# Substitutions in a minibinder against a Burkholderiaceae thioesterase

Target, a Burkholderiaceae thioesterase: MSDTRFERGSETARPGFLALCRVVRDPSDPARFAGDADPRRYGDWSSAQPALLVIEALHQFAVKASRTMHGAPALMVPAQLRELTLHRVDGYPRLALSGTVAKHGDGYRVDVSARNADANMYPAVASGTVFVALMPARVPAFSAPGARP

Starting binder: MREEVKKMIELYEKAREKLIAEVREILSNPNPSDEDWDEIDSINDDIIELEEVIEYLKEVLKNGDYDKVPLFATAYVQAVLQSA

The predicted pose of the binder on its target:
Amino acid sequence: MSDTRFERGSETARPGFLALCRVVRDPSDPARFAGDADPRRYGDWSSAQPALLVIEALHQFAVKASRTMHGAPALMVPAQLRELTLHRVDGYPRLALSGTVAKHGDGYRVDVSARNADANMYPAVASGTVFVALMPARVPAFSAPGARP
Amino acid sequence: MREEVKKMIELYEKAREKLIAEVREILSNPNPSDEDWDEIDSINDDIIELEEVIEYLKEVLKNGDYDKVPLFATAYVQAVLQSA
């Protein structure tokens, strides 16, 4: 089960909320996930430091993987990042991501790593553990304008 | 950390207001196309996600739990603010 909202607007001028990272569940191991992140998908985001985009990719991976593991609609926030290892990042490389998801309290623990997909041998870029919290249910419509007839 | 979280909230609120304005602009057309409605649906989904993050950040600010700041939406927010 993937977030089909990510795939909408492939022709839009602006990416969707979690568009930095795509995530796919391993068909042979339901706790394992793979993904990719392409910072250039956001256009010329030269004001954002490359390391920040790597960290955001780890967090987005964790949220998307946790949503898939959860299997029902839920809003989630990556509440903590622990044991972060971050190597120097020059430019805005594409990232190959992988990780595992386990239930942790009322949320999820995601161990994730990222490698540079633009370089030979996919050298390590980052790794860490993200703890994802489930948000309480909300009534969202009062802030979102418009409804399709 | 307190001032940094306040700045994040301010930036995210600006992005939220811009997304709302974009929906209103589409709806200024009395006969929006199916493509227009698909765009509205997508933007509304993003507004909902962004509002949840803003609410979470406000709780972090209130409780002083600065080791729990989520860092997954700043690139998106900057893209929204840079779009025409």
């Amino acid at each position: 089960m993937s977030d089909t909202r990510f795939e909408r607007g492939s022709e839009t001028a602006r990416p969707g909320f979690l568009a930095l990272c795509r995530v796919v569940r391993d068909p042979s191991d339901p706790a394992r996930f793979a993904g990719d992140a392409d910072p250039r998908r956001y256009g010329d985001w030269s004001s954002a430091q490359p390391a920040l985009l790597v960290i955001e990719a780890l967090h987005q991976f964790a949220v998307k993987a946790s949503r898939t593991m959860h299997g029902a609609p839920a809003l989630m926030v990556p509440a903590q990042l622990r044991e972060l290892t971050l190597h120097r990042v020059d430019g805005y490389p594409r990232l190959a991501l992988s990780g595992t998801v386990a239930k942790h309290g009322d949320g999820y623990r995601v161990d994730v790593s990222a490698r540079n997909a633009d370089a030979n041998m996919y050298p390590a870029v980052a790794s860490g553990t993200v703890f994802v919290a489930l948000m309480p249910a909300r009534v969202p419509a009062f802030s979102a304008p418009g409804a399709r007839p | 950390m307190r001032e940094e979280v306040k700045k994040m909230i301010e930036l995210y609120e600006k992005a939220r207001e811009k997304l709302i304005a974009e929906v209103r602009e589409i709806l200024s057309n009395p006969n929006p196309s199916d493509e227009d409605w698909d765009e509205i649906d997508s933007i509304n989904d993003d507004i909902i996600e962004l509002e949840e993050v803003i609410e979470y950040l406000k709780e972090v600010l209130k409780n002083g739990d600065y080791d729990k700041v989520p860092l997954f939406a700043t690139a998106y927010v900057q893209a929204v603010l840079q779009s025409a």

All structures, and all judgements of whether binding rose, fell or held steady, were computed rather than measured.

Round 1. With Asp34Ser + Glu49Arg in place, the binder was predicted to bind worse. Loop residue Asp34 had grazed target Arg148, while Glu49, in helix 2, had packed on target Phe17 and formed a salt bridge with target Arg67. The variant could not be placed reliably. Repulsion between the new arginine and target Arg67 was a plausible cause, although neither substitution was tested alone.

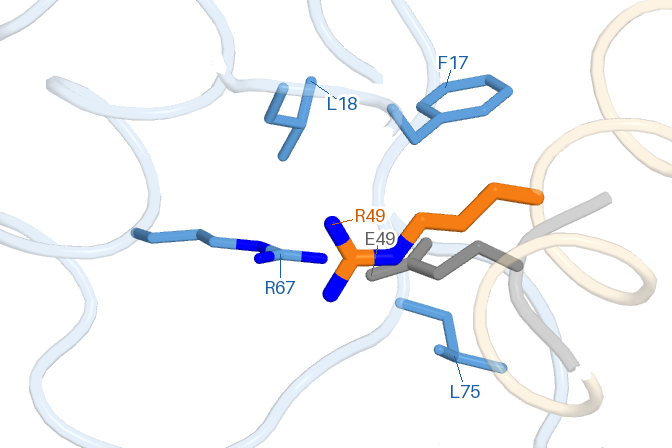
Glu49Arg near target Phe17 and Arg67, with the old side chain gray, the new one orange and target residues blue. Only one of the repeated predictions is pictured each time, with dashes for its possible hydrogen bonds; a bond that most other predictions lack is treated as absent in the text.

Round 2. Phe72Tyr gave a large increase in predicted binding and became the current lead. This loop residue kept its packing on target Phe17, Leu18, His59 and Pro78 and its backbone hydrogen bond to target Gln60, but lost target Val63. Nearby, binder Thr74 gained packing on target Leu52 and a hydrogen bond to target Glu56. The hydroxyl had no evident partner, so the benefit may have come from better seating of the loop.

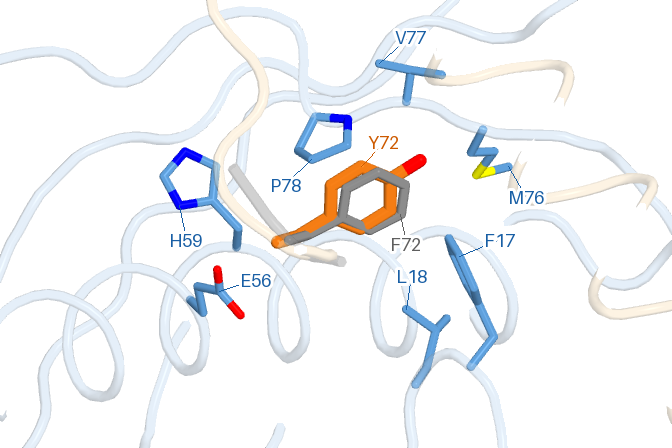
Phe72Tyr with target Phe17, Leu18, His59 and Pro78.

Round 3. The binder bearing Arg24His was predicted to underperform the current lead. In helix 1, histidine packed on target Phe142, which arginine had only brushed, while binder Trp37 lost target Ala147. These small shifts did not clearly explain the decline.

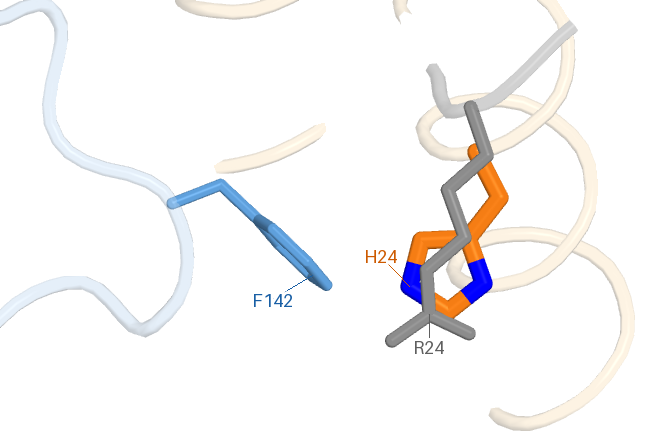
Arg24His beside target Phe142.

Round 4. With Leu71Ile + Tyr76Phe, modelled binding was much weaker. Loop position 71 lost its packing on target Ile55. In helix 3, Phe76 kept target Gly16 and Phe17 but lost target Tyr42. Binder Tyr72 also lost its backbone hydrogen bond, and new polar contacts elsewhere apparently did not compensate. Either the branching near the backbone or the missing hydroxyl could have been responsible.

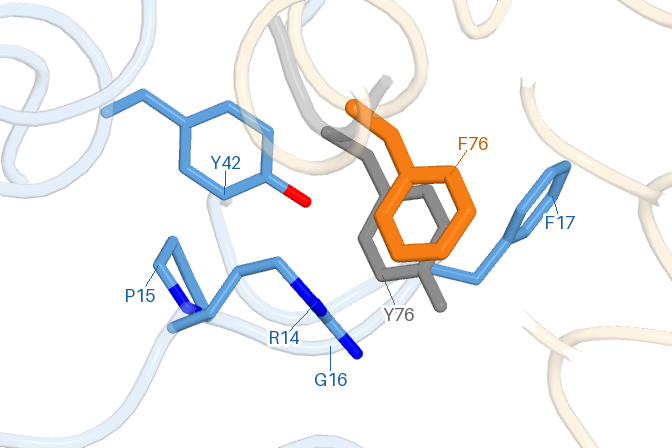
Tyr76Phe with target Gly16, Phe17 and Tyr42.

Round 5. Glu59Lys left predicted binding essentially unchanged and was not retained. Neither side chain at this helix 2 position touched the target consistently, which probably explained why reversing the charge was tolerated.

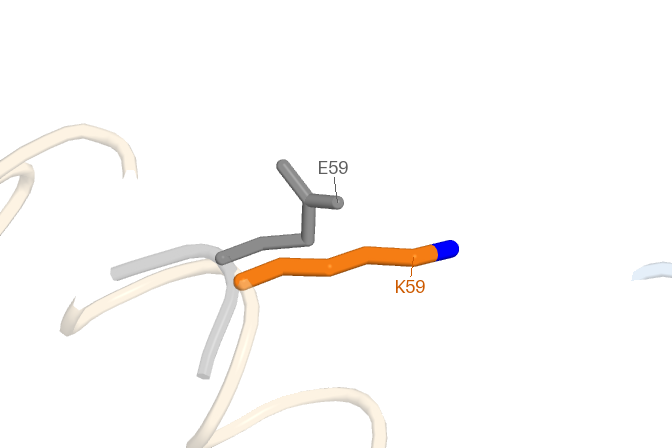
Glu59Lys, with no target residue close enough to be drawn.

Round 6. The binder bearing Glu49Tyr + Ser83Glu fell far below the current lead in predicted binding. No dependable model of the complex emerged. Tyrosine could not reproduce the salt bridge to target Arg67, and the other substitution replaced a loop serine that had hydrogen-bonded to target Arg14. As in round 1, removing Glu49 coincided with an uncertain binding mode, but its role was not isolated.

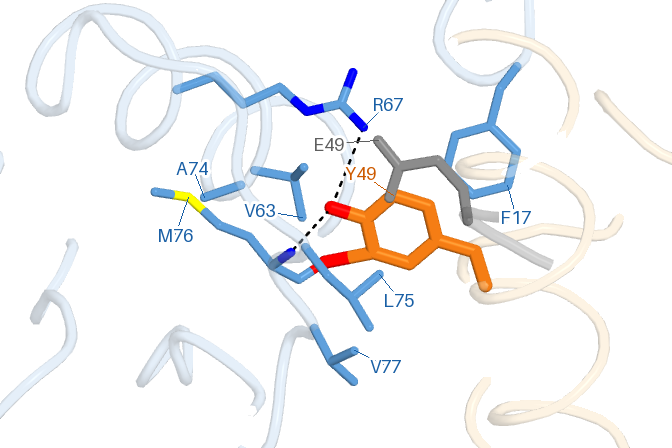
Glu49Tyr near target Phe17, Val63 and Arg67.

Round 7. With Val53Ser, the binder was expected to bind less well. Both side chains at this helix 2 position only skimmed target Phe17. Binder Ile48 gained target Arg138, but binder Leu19, Asp46 and Thr74 lost packing on target Arg14, Phe17 and Leu52, respectively. The nonpolar valine may have helped to position the surrounding interface.

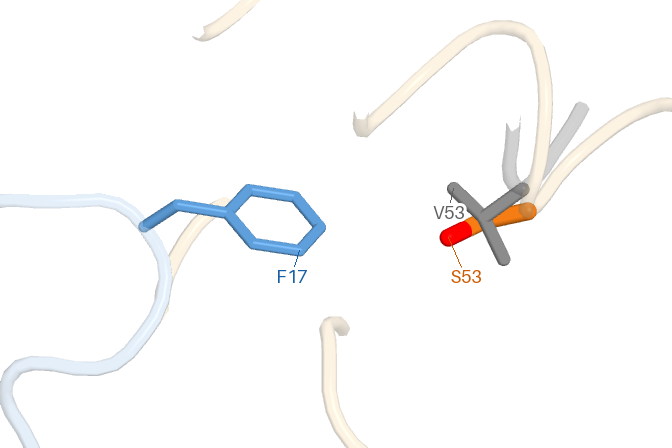
Val53Ser beside target Phe17.

Round 8. Val23Glu + Ala75Leu caused a large decrease in predicted binding. Near the start of helix 3, Leu75 kept target Tyr42 and reached target Ala48, Leu52, Leu53 and Glu56, but gave up alanine's packing on target Trp45 and backbone hydrogen bond to target Glu56. In helix 1, Glu23 placed a charge at the edge of the nonpolar target residues Phe142, Ala144 and Pro145. That mismatch or crowding by leucine could have accounted for the loss.

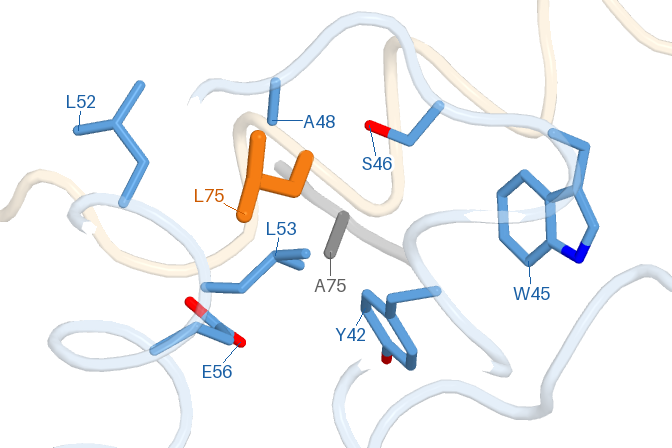
Ala75Leu among target Tyr42, Trp45, Ala48, Leu52, Leu53 and Glu56.

Round 9. The binder bearing Tyr76Met was predicted to perform far worse than the current lead. Tyrosine had lain against target Gly16, Phe17 and Tyr42, whereas methionine yielded no credible complex. Together with round 4, this suggested that both the flat ring and its hydroxyl might matter.

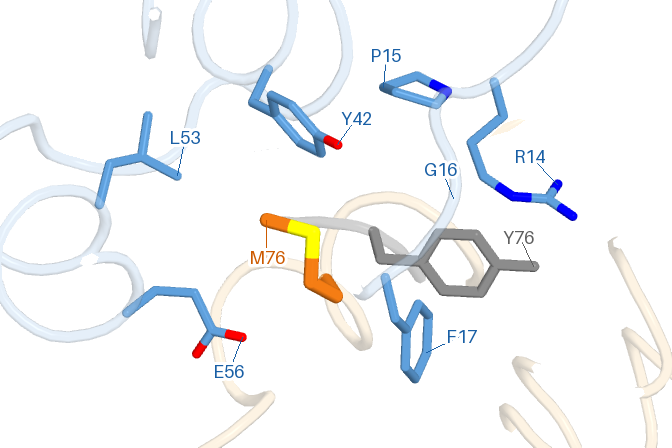
Tyr76Met near target Gly16, Phe17 and Tyr42.

Round 10. With Tyr72Arg, computed binding was much poorer. The binder's position on the target became uncertain. A flexible, charged side chain probably could not replace the ring that had rested among target Phe17, Leu18, His59 and Pro78.

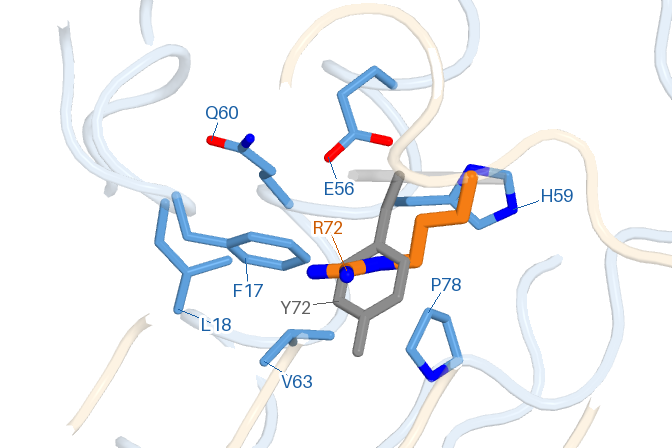
Tyr72Arg near target Phe17, Leu18, His59 and Pro78.

Round 11. Ala75Pro increased predicted binding and joined Tyr72 in the current lead. Proline packed on target Tyr42, Ala48, Leu52, Leu53 and Glu56, losing the contact with target Trp45. It lacks the amide hydrogen with which alanine could bond to target Glu56, but the backbone of binder Ala73 now bonded to that residue. Leucine had reached the same partners in round 8, so any particular advantage of proline may have lain in its compact, rigid ring, which suits the first turn of a helix.

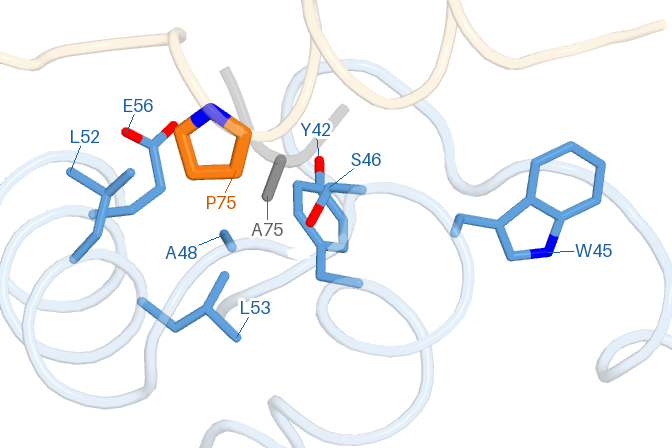
Ala75Pro among target Tyr42, Ala48, Leu52, Leu53 and Glu56.

Round 12. The binder bearing Leu71Val trailed the current lead in predicted binding. Both loop side chains packed on target Leu52, so the contacts offered no explanation. Valine, like isoleucine in round 4, branches next to the backbone, which may have suited this loop poorly.

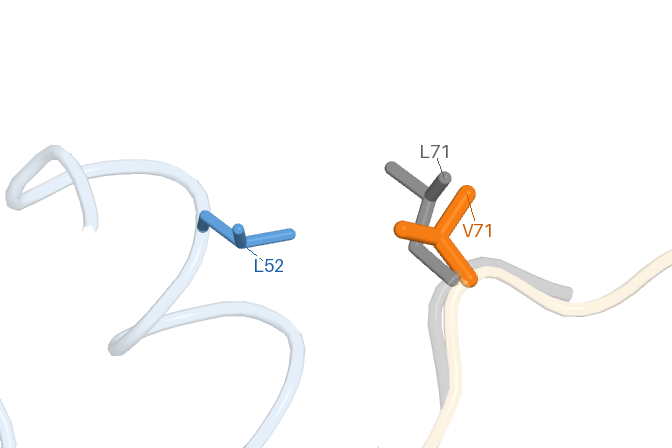
Leu71Val beside target Leu52.

Round 13. With Tyr56Arg + Lys68Ser, the binder was predicted to bind much worse. In helix 2, Arg56 kept target Val77 but lost target Ala79. In the loop, serine only grazed target Ala79 and Gln80, whereas lysine had packed on the latter. Binder Asp46 and Leu50 also lost contacts with target Phe17. Poorer coverage of the target strand may have shifted the binder, although the two effects were not separated.

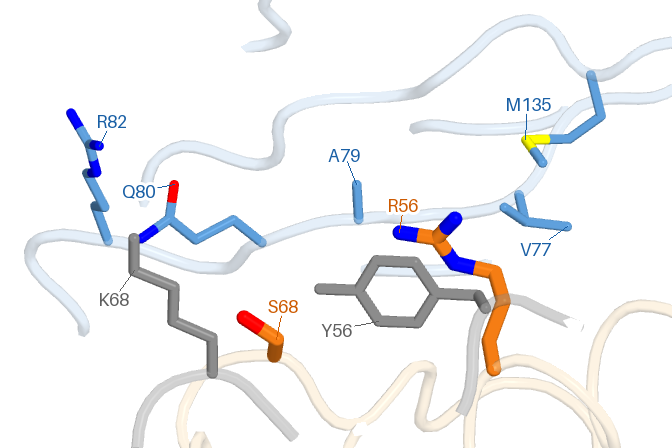
Tyr56Arg + Lys68Ser with target Val77, Ala79 and Gln80.

Round 14. Tyr72Leu sharply reduced predicted binding. Tyrosine had packed on target Phe17, His59, Val63 and Pro78 in the current lead, and with leucine no convincing arrangement was found. Nonpolar character alone appeared insufficient, since only the aromatic residues tried here gave a well-defined complex.

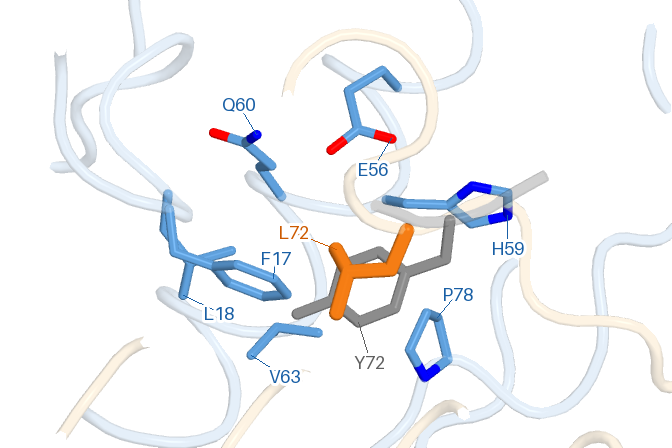
Tyr72Leu near target Phe17, His59, Val63 and Pro78.

Round 15. The binder bearing Glu35Ile + Glu52Ala was predicted to outperform the current lead and replaced it. Loop position 35 lost a marginal contact with target Ser2. In helix 2, Ala52 still packed on target Leu75 and Met135, without the salt bridge to target Arg138. Binder Glu51 took over packing on that arginine from Glu55, while binder Leu27 and Asn44 gained target Phe142 and Pro140, respectively. The smaller side chain may have allowed a closer fit, but this round alone could not assign the credit.

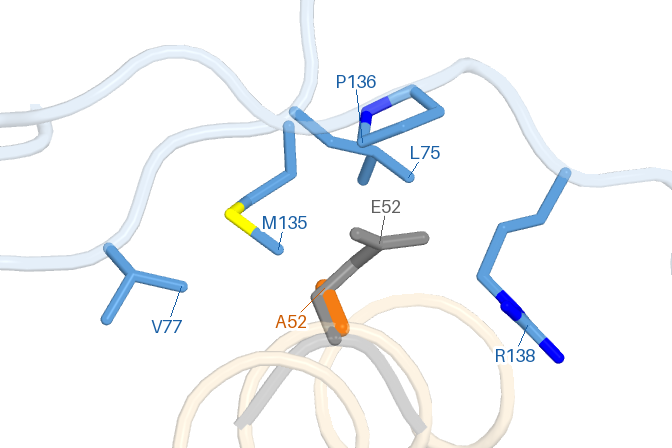
Glu52Ala with target Leu75, Met135 and Arg138.

Round 16. With Ala52Glu, which restored glutamate while keeping Ile35, modelled binding was weaker. The salt bridge to target Arg138 returned, but binder Glu51 lost its packing there, and binder Arg24 and Leu27 lost target Phe142. This isolated a benefit of alanine, probably because a small nonpolar side chain better suited target Leu75 and Met135. The contribution of Ile35 remained unknown.

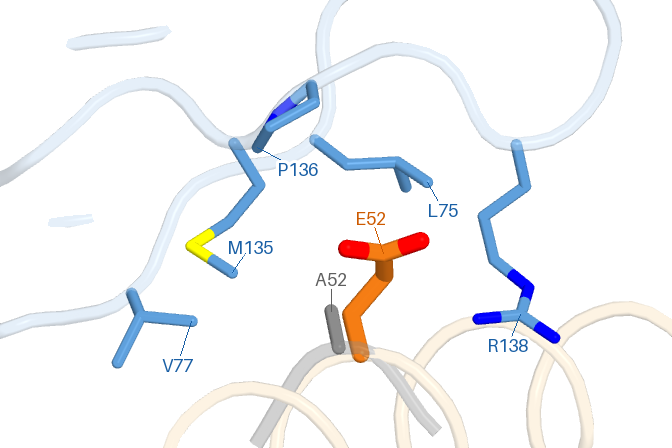
Ala52Glu with target Leu75, Met135 and Arg138.

The best design carried Glu35Ile + Glu52Ala + Phe72Tyr + Ala75Pro. It had a confidently modelled interface and was predicted to bind far better than the starting binder.

Final binder: MREEVKKMIELYEKAREKLIAEVREILSNPNPSDIDWDEIDSINDDIIELEAVIEYLKEVLKNGDYDKVPLYATPYVQAVLQSA

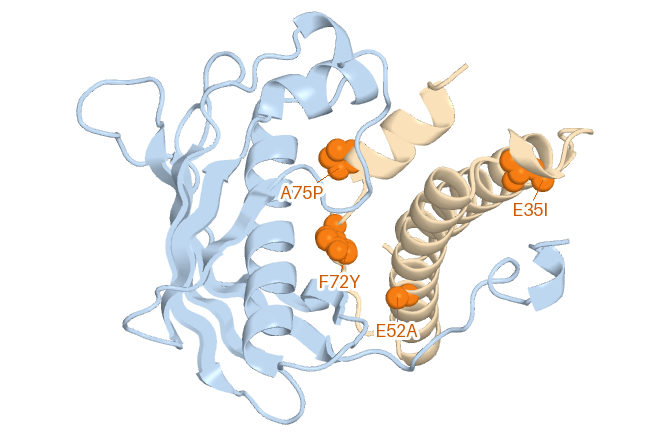
The final complex, with the target pale blue, the binder pale orange and side chains that differ from the start as orange spheres.

The predictions favored tyrosines at binder positions 72 and 76, both against target Phe17, with Leu71 beside target Leu52 and a compact proline at 75 against target Tyr42, Leu52 and Leu53. In helix 2, they favored alanine at 52, facing target Leu75 and Met135, and valine over serine at 53. Binder Tyr56 covered target Val77 and Ala79, and helix 1 packed on target Phe142. Acidic binder residues 22, 41 and 49 paired with target Arg14, Arg148 and Arg67, respectively, and 51 and 55 with target Arg138, although these pairings were not tested individually.

The predictions argued against nonaromatic residues at binder positions 72 and 76, valine at 71 and histidine at 24. Paired substitutions suggested, less firmly, avoiding a charge at 23 and the replacement of Glu49 or Tyr56. At position 52, a small nonpolar side chain was favored even at the cost of a salt bridge.